The target is isochorismatase from Actinomycetes: MTTSTSDQTIVSRQTALMLMDFQPAILSRIPHRDALMESVRVALGWAREHGVKVVFVRVAFAPEDYDAIPHHHKAFGPAKQGRLFADGDPALEVDPALAVRDGDIVVRKTRYGAFSTTDLHALFGDESIDTLVVGGISTAGVVLSTVREASDQDYRIFVLADATDDPDPEVHRVLIAKVLPRQADVITTADLNALVRNVRPASAVVDG

The starting binder is a nanobody, numbered sequentially along its chain: EVQLVESGGGLVQAGGSLRLSCVASGITEDLPIMAWYRQPPGNERDWVATIIGDKIKYADSVKGRFTVSRDNAKNTLYLQMNSLEPEDTATYYCWDWFLAIWGQGTLVTVSS

Folding the sequences together gives this model.
Amino acid sequence: MTTSTSDQTIVSRQTALMLMDFQPAILSRIPHRDALMESVRVALGWAREHGVKVVFVRVAFAPEDYDAIPHHHKAFGPAKQGRLFADGDPALEVDPALAVRDGDIVVRKTRYGAFSTTDLHALFGDESIDTLVVGGISTAGVVLSTVREASDQDYRIFVLADATDDPDPEVHRVLIAKVLPRQADVITTADLNALVRNVRPASAVVDG
Amino acid sequence: EVQLVESGGGLVQAGGSLRLSCVASGITEDLPIMAWYRQPPGNERDWVATIIGDKIKYADSVKGRFTVSRDNAKNTLYLQMNSLEPEDTATYYCWDWFLAIWGQGTLVTVSS
């Protein structure tokens, strides 16, 4: 799955961990959610320890968001008609187990990708973020769209295969193995510590 | 290949009942968000009912007459339709939000 990470280091303060659509309504019948959520907790702990910006993305619709969906929209047209994912339901918040903190970014989106219907790209510019570590549900939904758009926006991208899931295991496997590696380094949470370990302040040596 | 397959449609007299089935094949996992829609002849597809986890919502036009249920062991979503009226004539589709797929539809004709 993953390539070697021996030459892959990041600048923690220019890095965001993006955890996408981990909402109780979406998680409610996802098989193996305990293992998925354990991986997410590992990634969160890593981000907290190393000063990596934590970003949560959630899908939910305010009343006016439904009006913006054209009737012909194959994927979201049905959500309009059924008023699915109406904001205000606690099941559409970030799952409480993830313990959102002050200082975390939380964005609400109304399509697949994390950027196209949010101000997240502008927020990342303000924070000087150029590197993304991503996980989410589903692999074919929010993850695929976000990774492709992030690549078009020139981000350095890591995908956490063990913090990403899809109800179709074949779709997940193919995307993780054959598609996402074209835009991103596909790794697991076990690889995260290796990303941060080799930055030595050269100025500290000079001062000595 | 993941597919949704509807069945159980047919011709029924007004006041009658039918039970529709939607079988999800090619997957062994539960689907958390599914819905029933219907398309009357010559008209746009209308929402009928949604199941999200354990919560079920119905369109006003079918409340009290239609019931959604689910058999997770069979990956099957059901629509029990009672007290059918001619305006219930439509092709009925199941839909999964997560996979963004539709079934092929099953025709229900309610004669007056």

All structures and outcomes here are computed predictions, with no laboratory measurement behind them.

## Mutant 1: I52G and W97L

Q: The starting nanobody is our template, the design to beat. Its Ile52, in CDR2, grazes target Ala25 and Leu84, while Trp97, in CDR3, rests on target Phe85. What do the swaps I52G and W97L do?

A: Computed binding goes down, so the template stays. Leu97 touches target Leu84 and Phe85, but Gly52 has no stable partner. Glycine may loosen CDR2, though the two swaps cannot be judged separately.

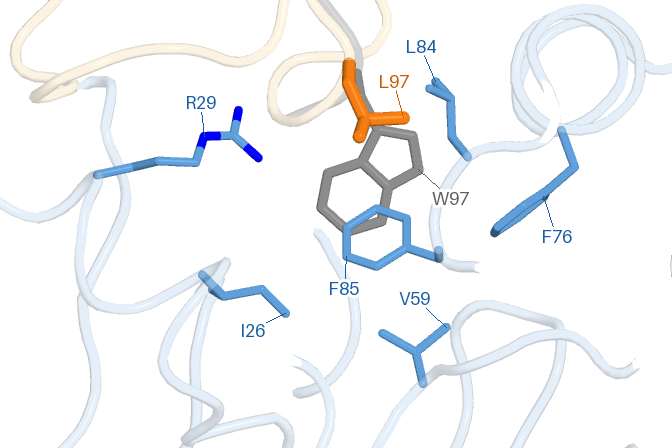
W97L, with the old side chain gray, the new one orange, and target residues including Leu84 and Phe85 blue. Only one of the repeated predictions is pictured each time, with dashes for its possible hydrogen bonds; only those that persist from model to model count as bonds in the text.

## Mutant 2: A100I

Q: Ala100, in CDR3, sits against target Ala75. How does the bulkier A100I fare?

A: Computed binding holds level, and the swap is set aside. Ile100 reaches target Lys74 as well as Ala75, while binder Val2 leaves target Asp168. The gain and loss may cancel.

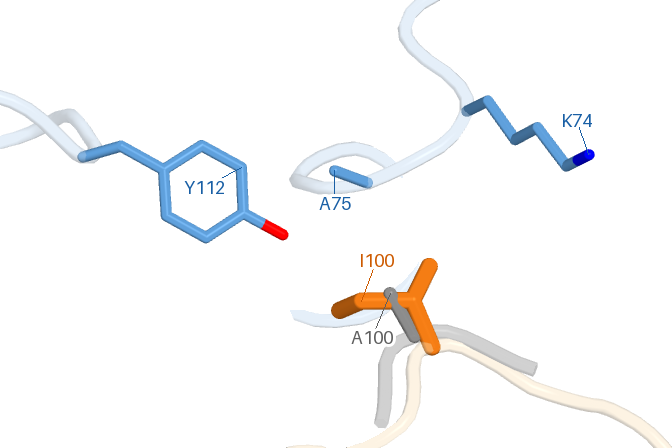
A100I beside target Lys74, Ala75 and Tyr112.

## Mutant 3: I33Y and L99E

Q: Ile33, in CDR1, leans on target Phe85, and Leu99, in CDR3, brushes target Pro167. What follows from I33Y with L99E?

A: Little changes in computed binding, and neither swap is kept. Tyr33 spreads across target Ala25, Phe85 and Leu92, but Glu99 lies near target Asp166. Repulsion between these two acids could offset the broader packing.

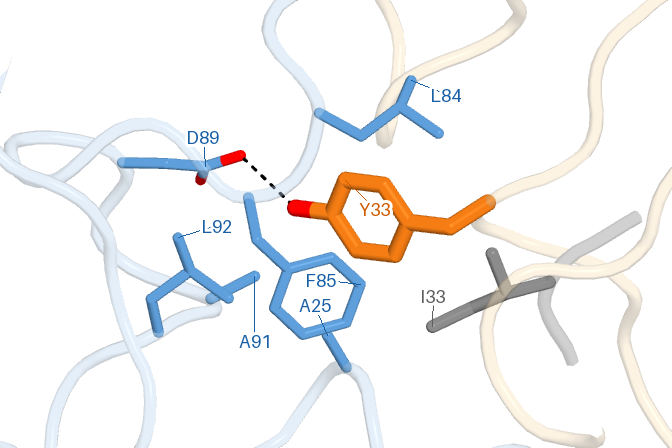
I33Y with target residues including Ala25, Phe85 and Leu92.

## Mutant 4: E29V and W95Y

Q: Glu29, in CDR1, meets target Pro31, while Trp95, in CDR3, covers target Pro78 and Leu84. Where do E29V and W95Y take the design?

A: The template stands, with computed binding about the same. Val29 makes no lasting contact. Tyr95 keeps target Pro78, loses Leu84 and hydrogen bonds to the backbone of Ala75, perhaps a fair trade for the lost packing.

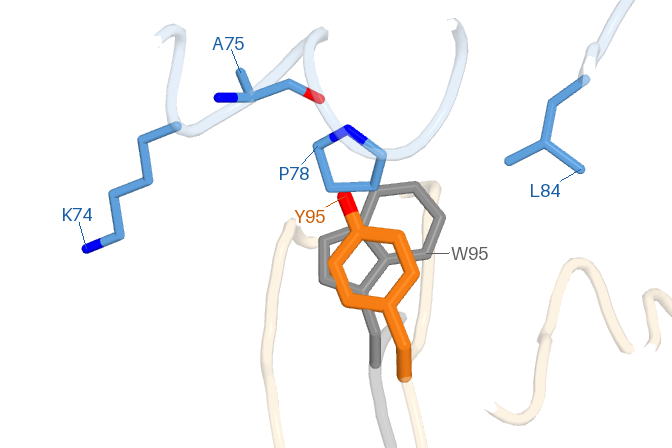
W95Y among target Lys74, Ala75, Pro78 and Leu84.

## Mutant 5: I27Y and L31F

Q: In CDR1, Ile27 lies against target Pro167, which Leu31 only skims. What happens when I27Y and L31F make both aromatic?

A: The pair sends computed binding down and is dropped. Tyr27 meets target Arg29 in place of Pro167, Phe31 finds no steady partner, and binder Val2 loses target Asp168. One or both rigid rings may fit poorly near Pro167.

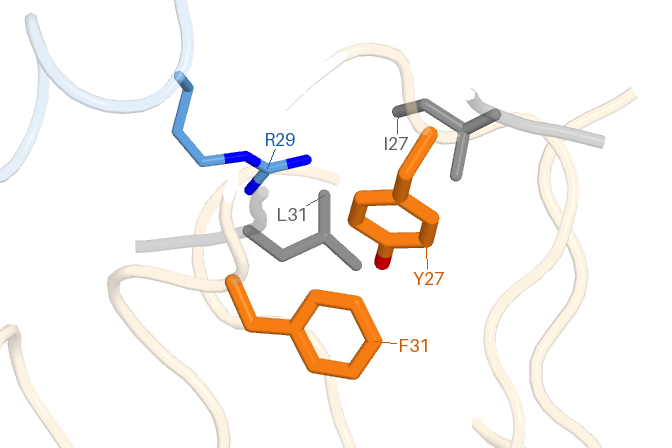
I27Y and L31F with target Arg29, the old binder overlaid on the new pose.

## Mutant 6: T50K and L99A

Q: Thr50, in CDR2, contacts target Leu84, and Leu99, in CDR3, just reaches target Pro167. What is the effect of T50K with L99A?

A: Computed binding is essentially unchanged, so the template remains. Lys50 retains target Leu84 and hydrogen bonds to the backbone of Gly82 and Arg83, while Ala99 has no regular contact. The new bonds may only repay the cost of immobilizing a lysine and removing its water.

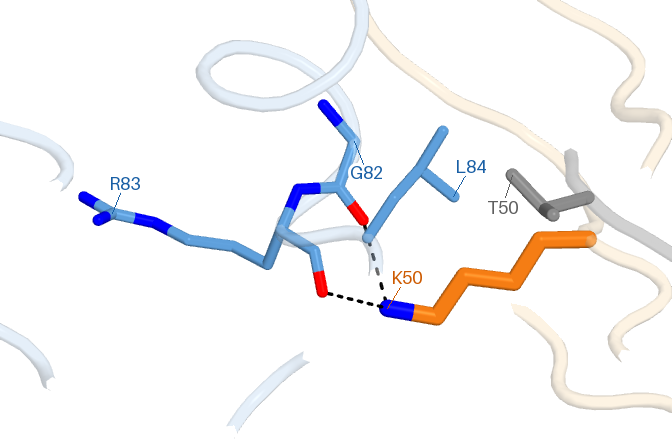
T50K next to target Gly82, Arg83 and Leu84.

## Mutant 7: I27M

Q: Ile27, in CDR1, still rests on target Pro167. What does I27M do alone?

A: Computed binding goes up, and this mutant becomes the template. Met27 spans target Pro167 and Asp168. Binder Leu31 also settles onto Pro167, and binder Lys57 hydrogen bonds to the backbone of target Arg83. A longer, flexible side chain seems to follow this surface better.

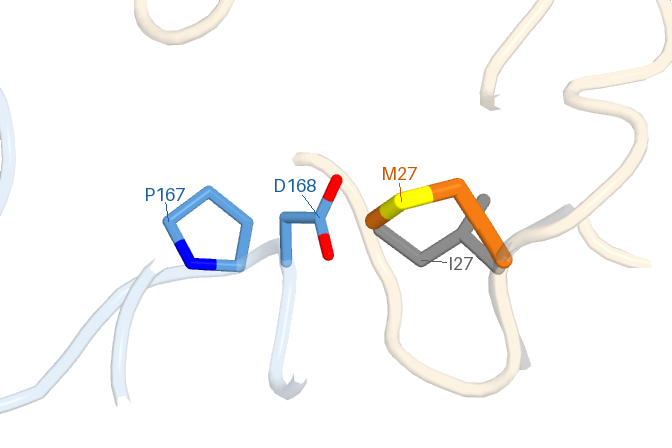
I27M beside target Pro167 and Asp168.

## Mutant 8: I33L and T50I

Q: Ile33, in CDR1, now touches target Ile26 and Phe85, and Thr50, in CDR2, touches target Leu84. How does the template respond to I33L with T50I?

A: Down goes computed binding, and both swaps are discarded. Leu33 meets target Ala25 and Phe85, and Ile50 meets target Gly82 and Leu84. The nanobody shifts, its Asp30 forming a salt bridge with target Arg33 as Met27 leaves target Pro167 and Asp168. That movement may cost more than it returns.

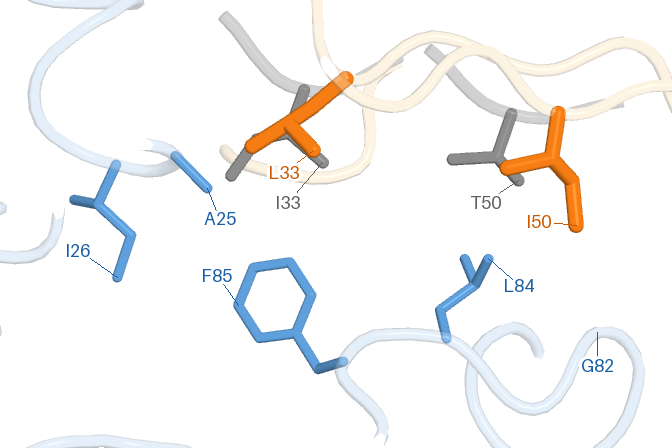
I33L and T50I with target Ala25, Ile26, Gly82, Leu84 and Phe85.

## Mutant 9: I33L

Q: With binder Ile33 back against target Ile26 and Phe85, what does I33L do by itself?

A: Computed binding goes down again, so isoleucine stays. Leu33 keeps both partners, yet binder Met27 and Leu31 come off target Pro167, and Met27 off Asp168. New contacts, including a salt bridge from binder Asp96 to target Arg29, do not compensate. Since tyrosine is tolerated here in mutant 3, the likely problem is leucine's particular shape disturbing CDR1.

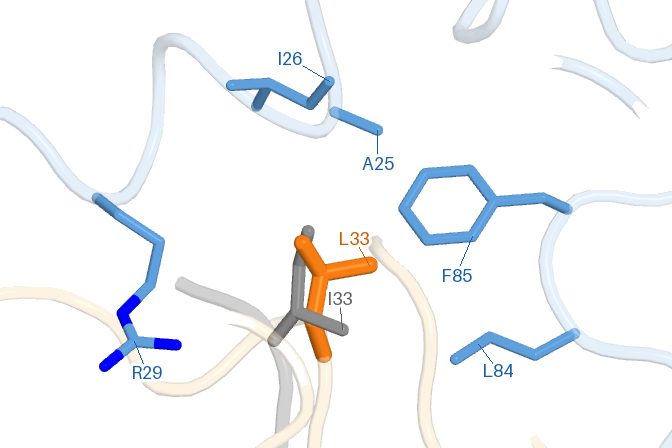
I33L amid target residues including Ile26, Arg29 and Phe85.

## Mutant 10: A100I

Q: In the present template, Ala100 of CDR3 lightly touches target Lys74 and Tyr112. How does A100I fare in this setting?

A: This time computed binding goes down, and alanine is retained. Ile100 contacts target Ala75, but three gains from mutant 7 vanish: Met27 with target Asp168, Leu31 with target Pro167, and Lys57 with target Arg83. A previously neutral swap may hurt because this template has different contacts to lose.

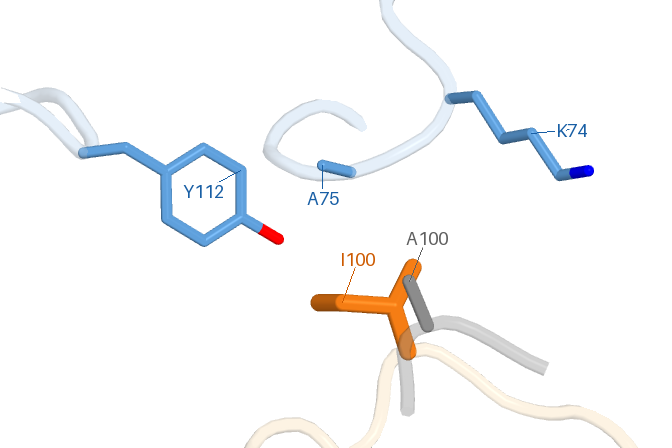
A100I near target Lys74, Ala75 and Tyr112.

## Mutant 11: P32S and G53Y

Q: Pro32, in CDR1, grazes target Ile26, Arg29 and Ile30, while Gly53, in CDR2, skims target Ser28 and Arg29. What comes of P32S with G53Y?

A: Together they take computed binding up, and both join the template. Ser32 hydrogen bonds to target Ser28, and Tyr53 lies across target Pro24, Ala25, Ser28 and Ala91. Binder Asp96 forms a salt bridge with target Arg29, and Met27 moves from target Pro167 and Asp168 to Arg29. Small target side chains plausibly leave room for a flat ring, while serine offers a hydrogen bond that proline's side chain cannot. Either swap, or both, could be responsible.

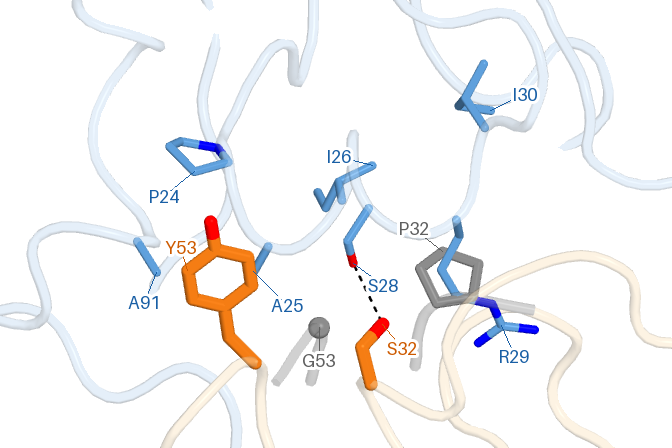
G53Y and P32S with target residues including Pro24, Ala25, Ser28 and Ala91.

## Mutant 12: D30G and I52F

Q: Asp30, in CDR1, brushes target Ser28 and Arg29, and Ile52, in CDR2, now sits on target Leu84 and Phe85. What do you expect from D30G with I52F?

A: Computed binding stays about where it is, as does the template. The Gly30 backbone hydrogen bonds to target Arg29, and Phe52 adds target Ala25 and Leu92. These contacts do not explain the absence of a gain.

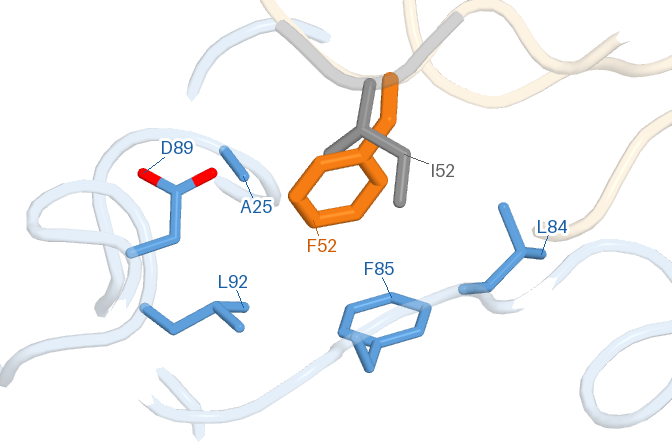
I52F among target Ala25, Leu84, Phe85, Asp89 and Leu92.

## Mutant 13: M27I and W97G

Q: Met27, in CDR1, leans on target Arg29, and Trp97, in CDR3, on target Phe85. What happens with M27I and W97G?

A: Computed binding goes up, making this the template. The restored Ile27 has no stable contact, and Gly97 hardly reaches target Phe85. Binder Ile52 loses Phe85, while binder Trp95 gains target Ala79. Removing a bulky ring may let CDR3 settle, but the contacts explain little, and neither swap is isolated.

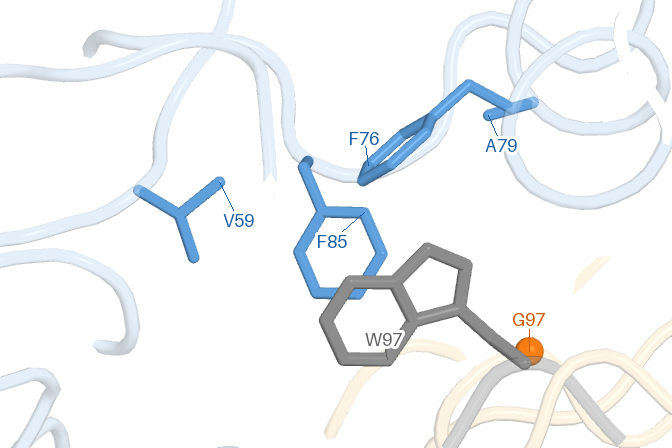
W97G with target Val59, Phe76, Ala79 and Phe85.

## Mutant 14: E29G and S32A

Q: In CDR1, Glu29 lies along target Arg29 and Pro31, and Ser32 hydrogen bonds to target Ser28. What is the result of E29G with S32A?

A: There is no clear movement in computed binding, and the template is retained. Both new residues make only glancing contacts, while binder Thr28 picks up target Pro31 and binder Phe98 picks up target Ile137. The serine's hydrogen bond appears dispensable, or at least replaceable.

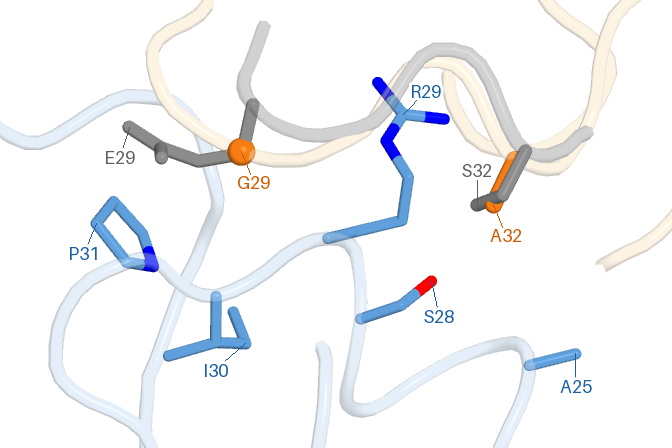
E29G and S32A near target residues including Ser28, Arg29 and Pro31.

## Mutant 15: T50S and D96I

Q: Thr50, in CDR2, rests against target Leu84, and Asp96, in CDR3, forms a salt bridge with target Arg29. How do T50S and D96I play out?

A: Computed binding goes down sharply, and neither swap is kept. Ser50 only grazes target Leu84, and Ile96 has no steady partner. Binder Trp47 also loses its backbone hydrogen bond to target Gln81, and Trp95 leaves target Ala79. Depriving Arg29 of its opposite charge is a likely cause, though T50S may contribute.

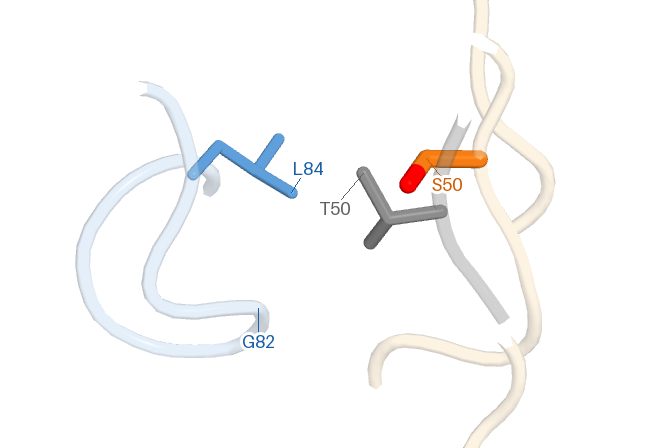
T50S beside target Gly82 and Leu84.

## The resulting design

The best design is mutant 13, which differs from the start by P32S, G53Y and W97G and has far higher computed binding.

Its sequence is: EVQLVESGGGLVQAGGSLRLSCVASGITEDLSIMAWYRQPPGNERDWVATIIYDKIKYADSVKGRFTVSRDNAKNTLYLQMNSLEPEDTATYYCWDGFLAIWGQGTLVTVSS

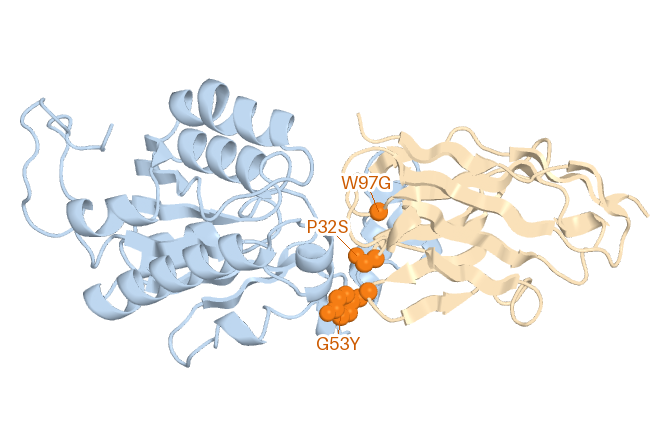
The whole final complex, with the target pale blue, the binder pale orange, and side chains that differ from the start as orange spheres.

## What this target wants

The predictions favor a largely hydrophobic face with a few well-placed polar groups. Binder Tyr37, Trp95 and Trp102 gather around target Pro78, and Trp47 covers target Gln81 and Gly82. Binder Ile33, Thr50 and Ile52 meet the target's Leu84 and Phe85 patch, while Phe98 spans target Ile26, Arg29 and Pro167. The framework aromatics and Phe98 are never swapped, so their importance is inferred from contacts alone.

The favored binder also has an aromatic ring at 53 over target Pro24 and Ala25, an acid at 96 facing target Arg29, a small residue at 32 and glycine at 97, although each of these lessons comes from paired swaps.

The predictions argue against leucine at binder position 33 and find no benefit in isoleucine at 100. They also disfavor aromatics at both 27 and 31, I52G combined with W97L, and above all the pair that removes the acid at 96 while trimming Thr50.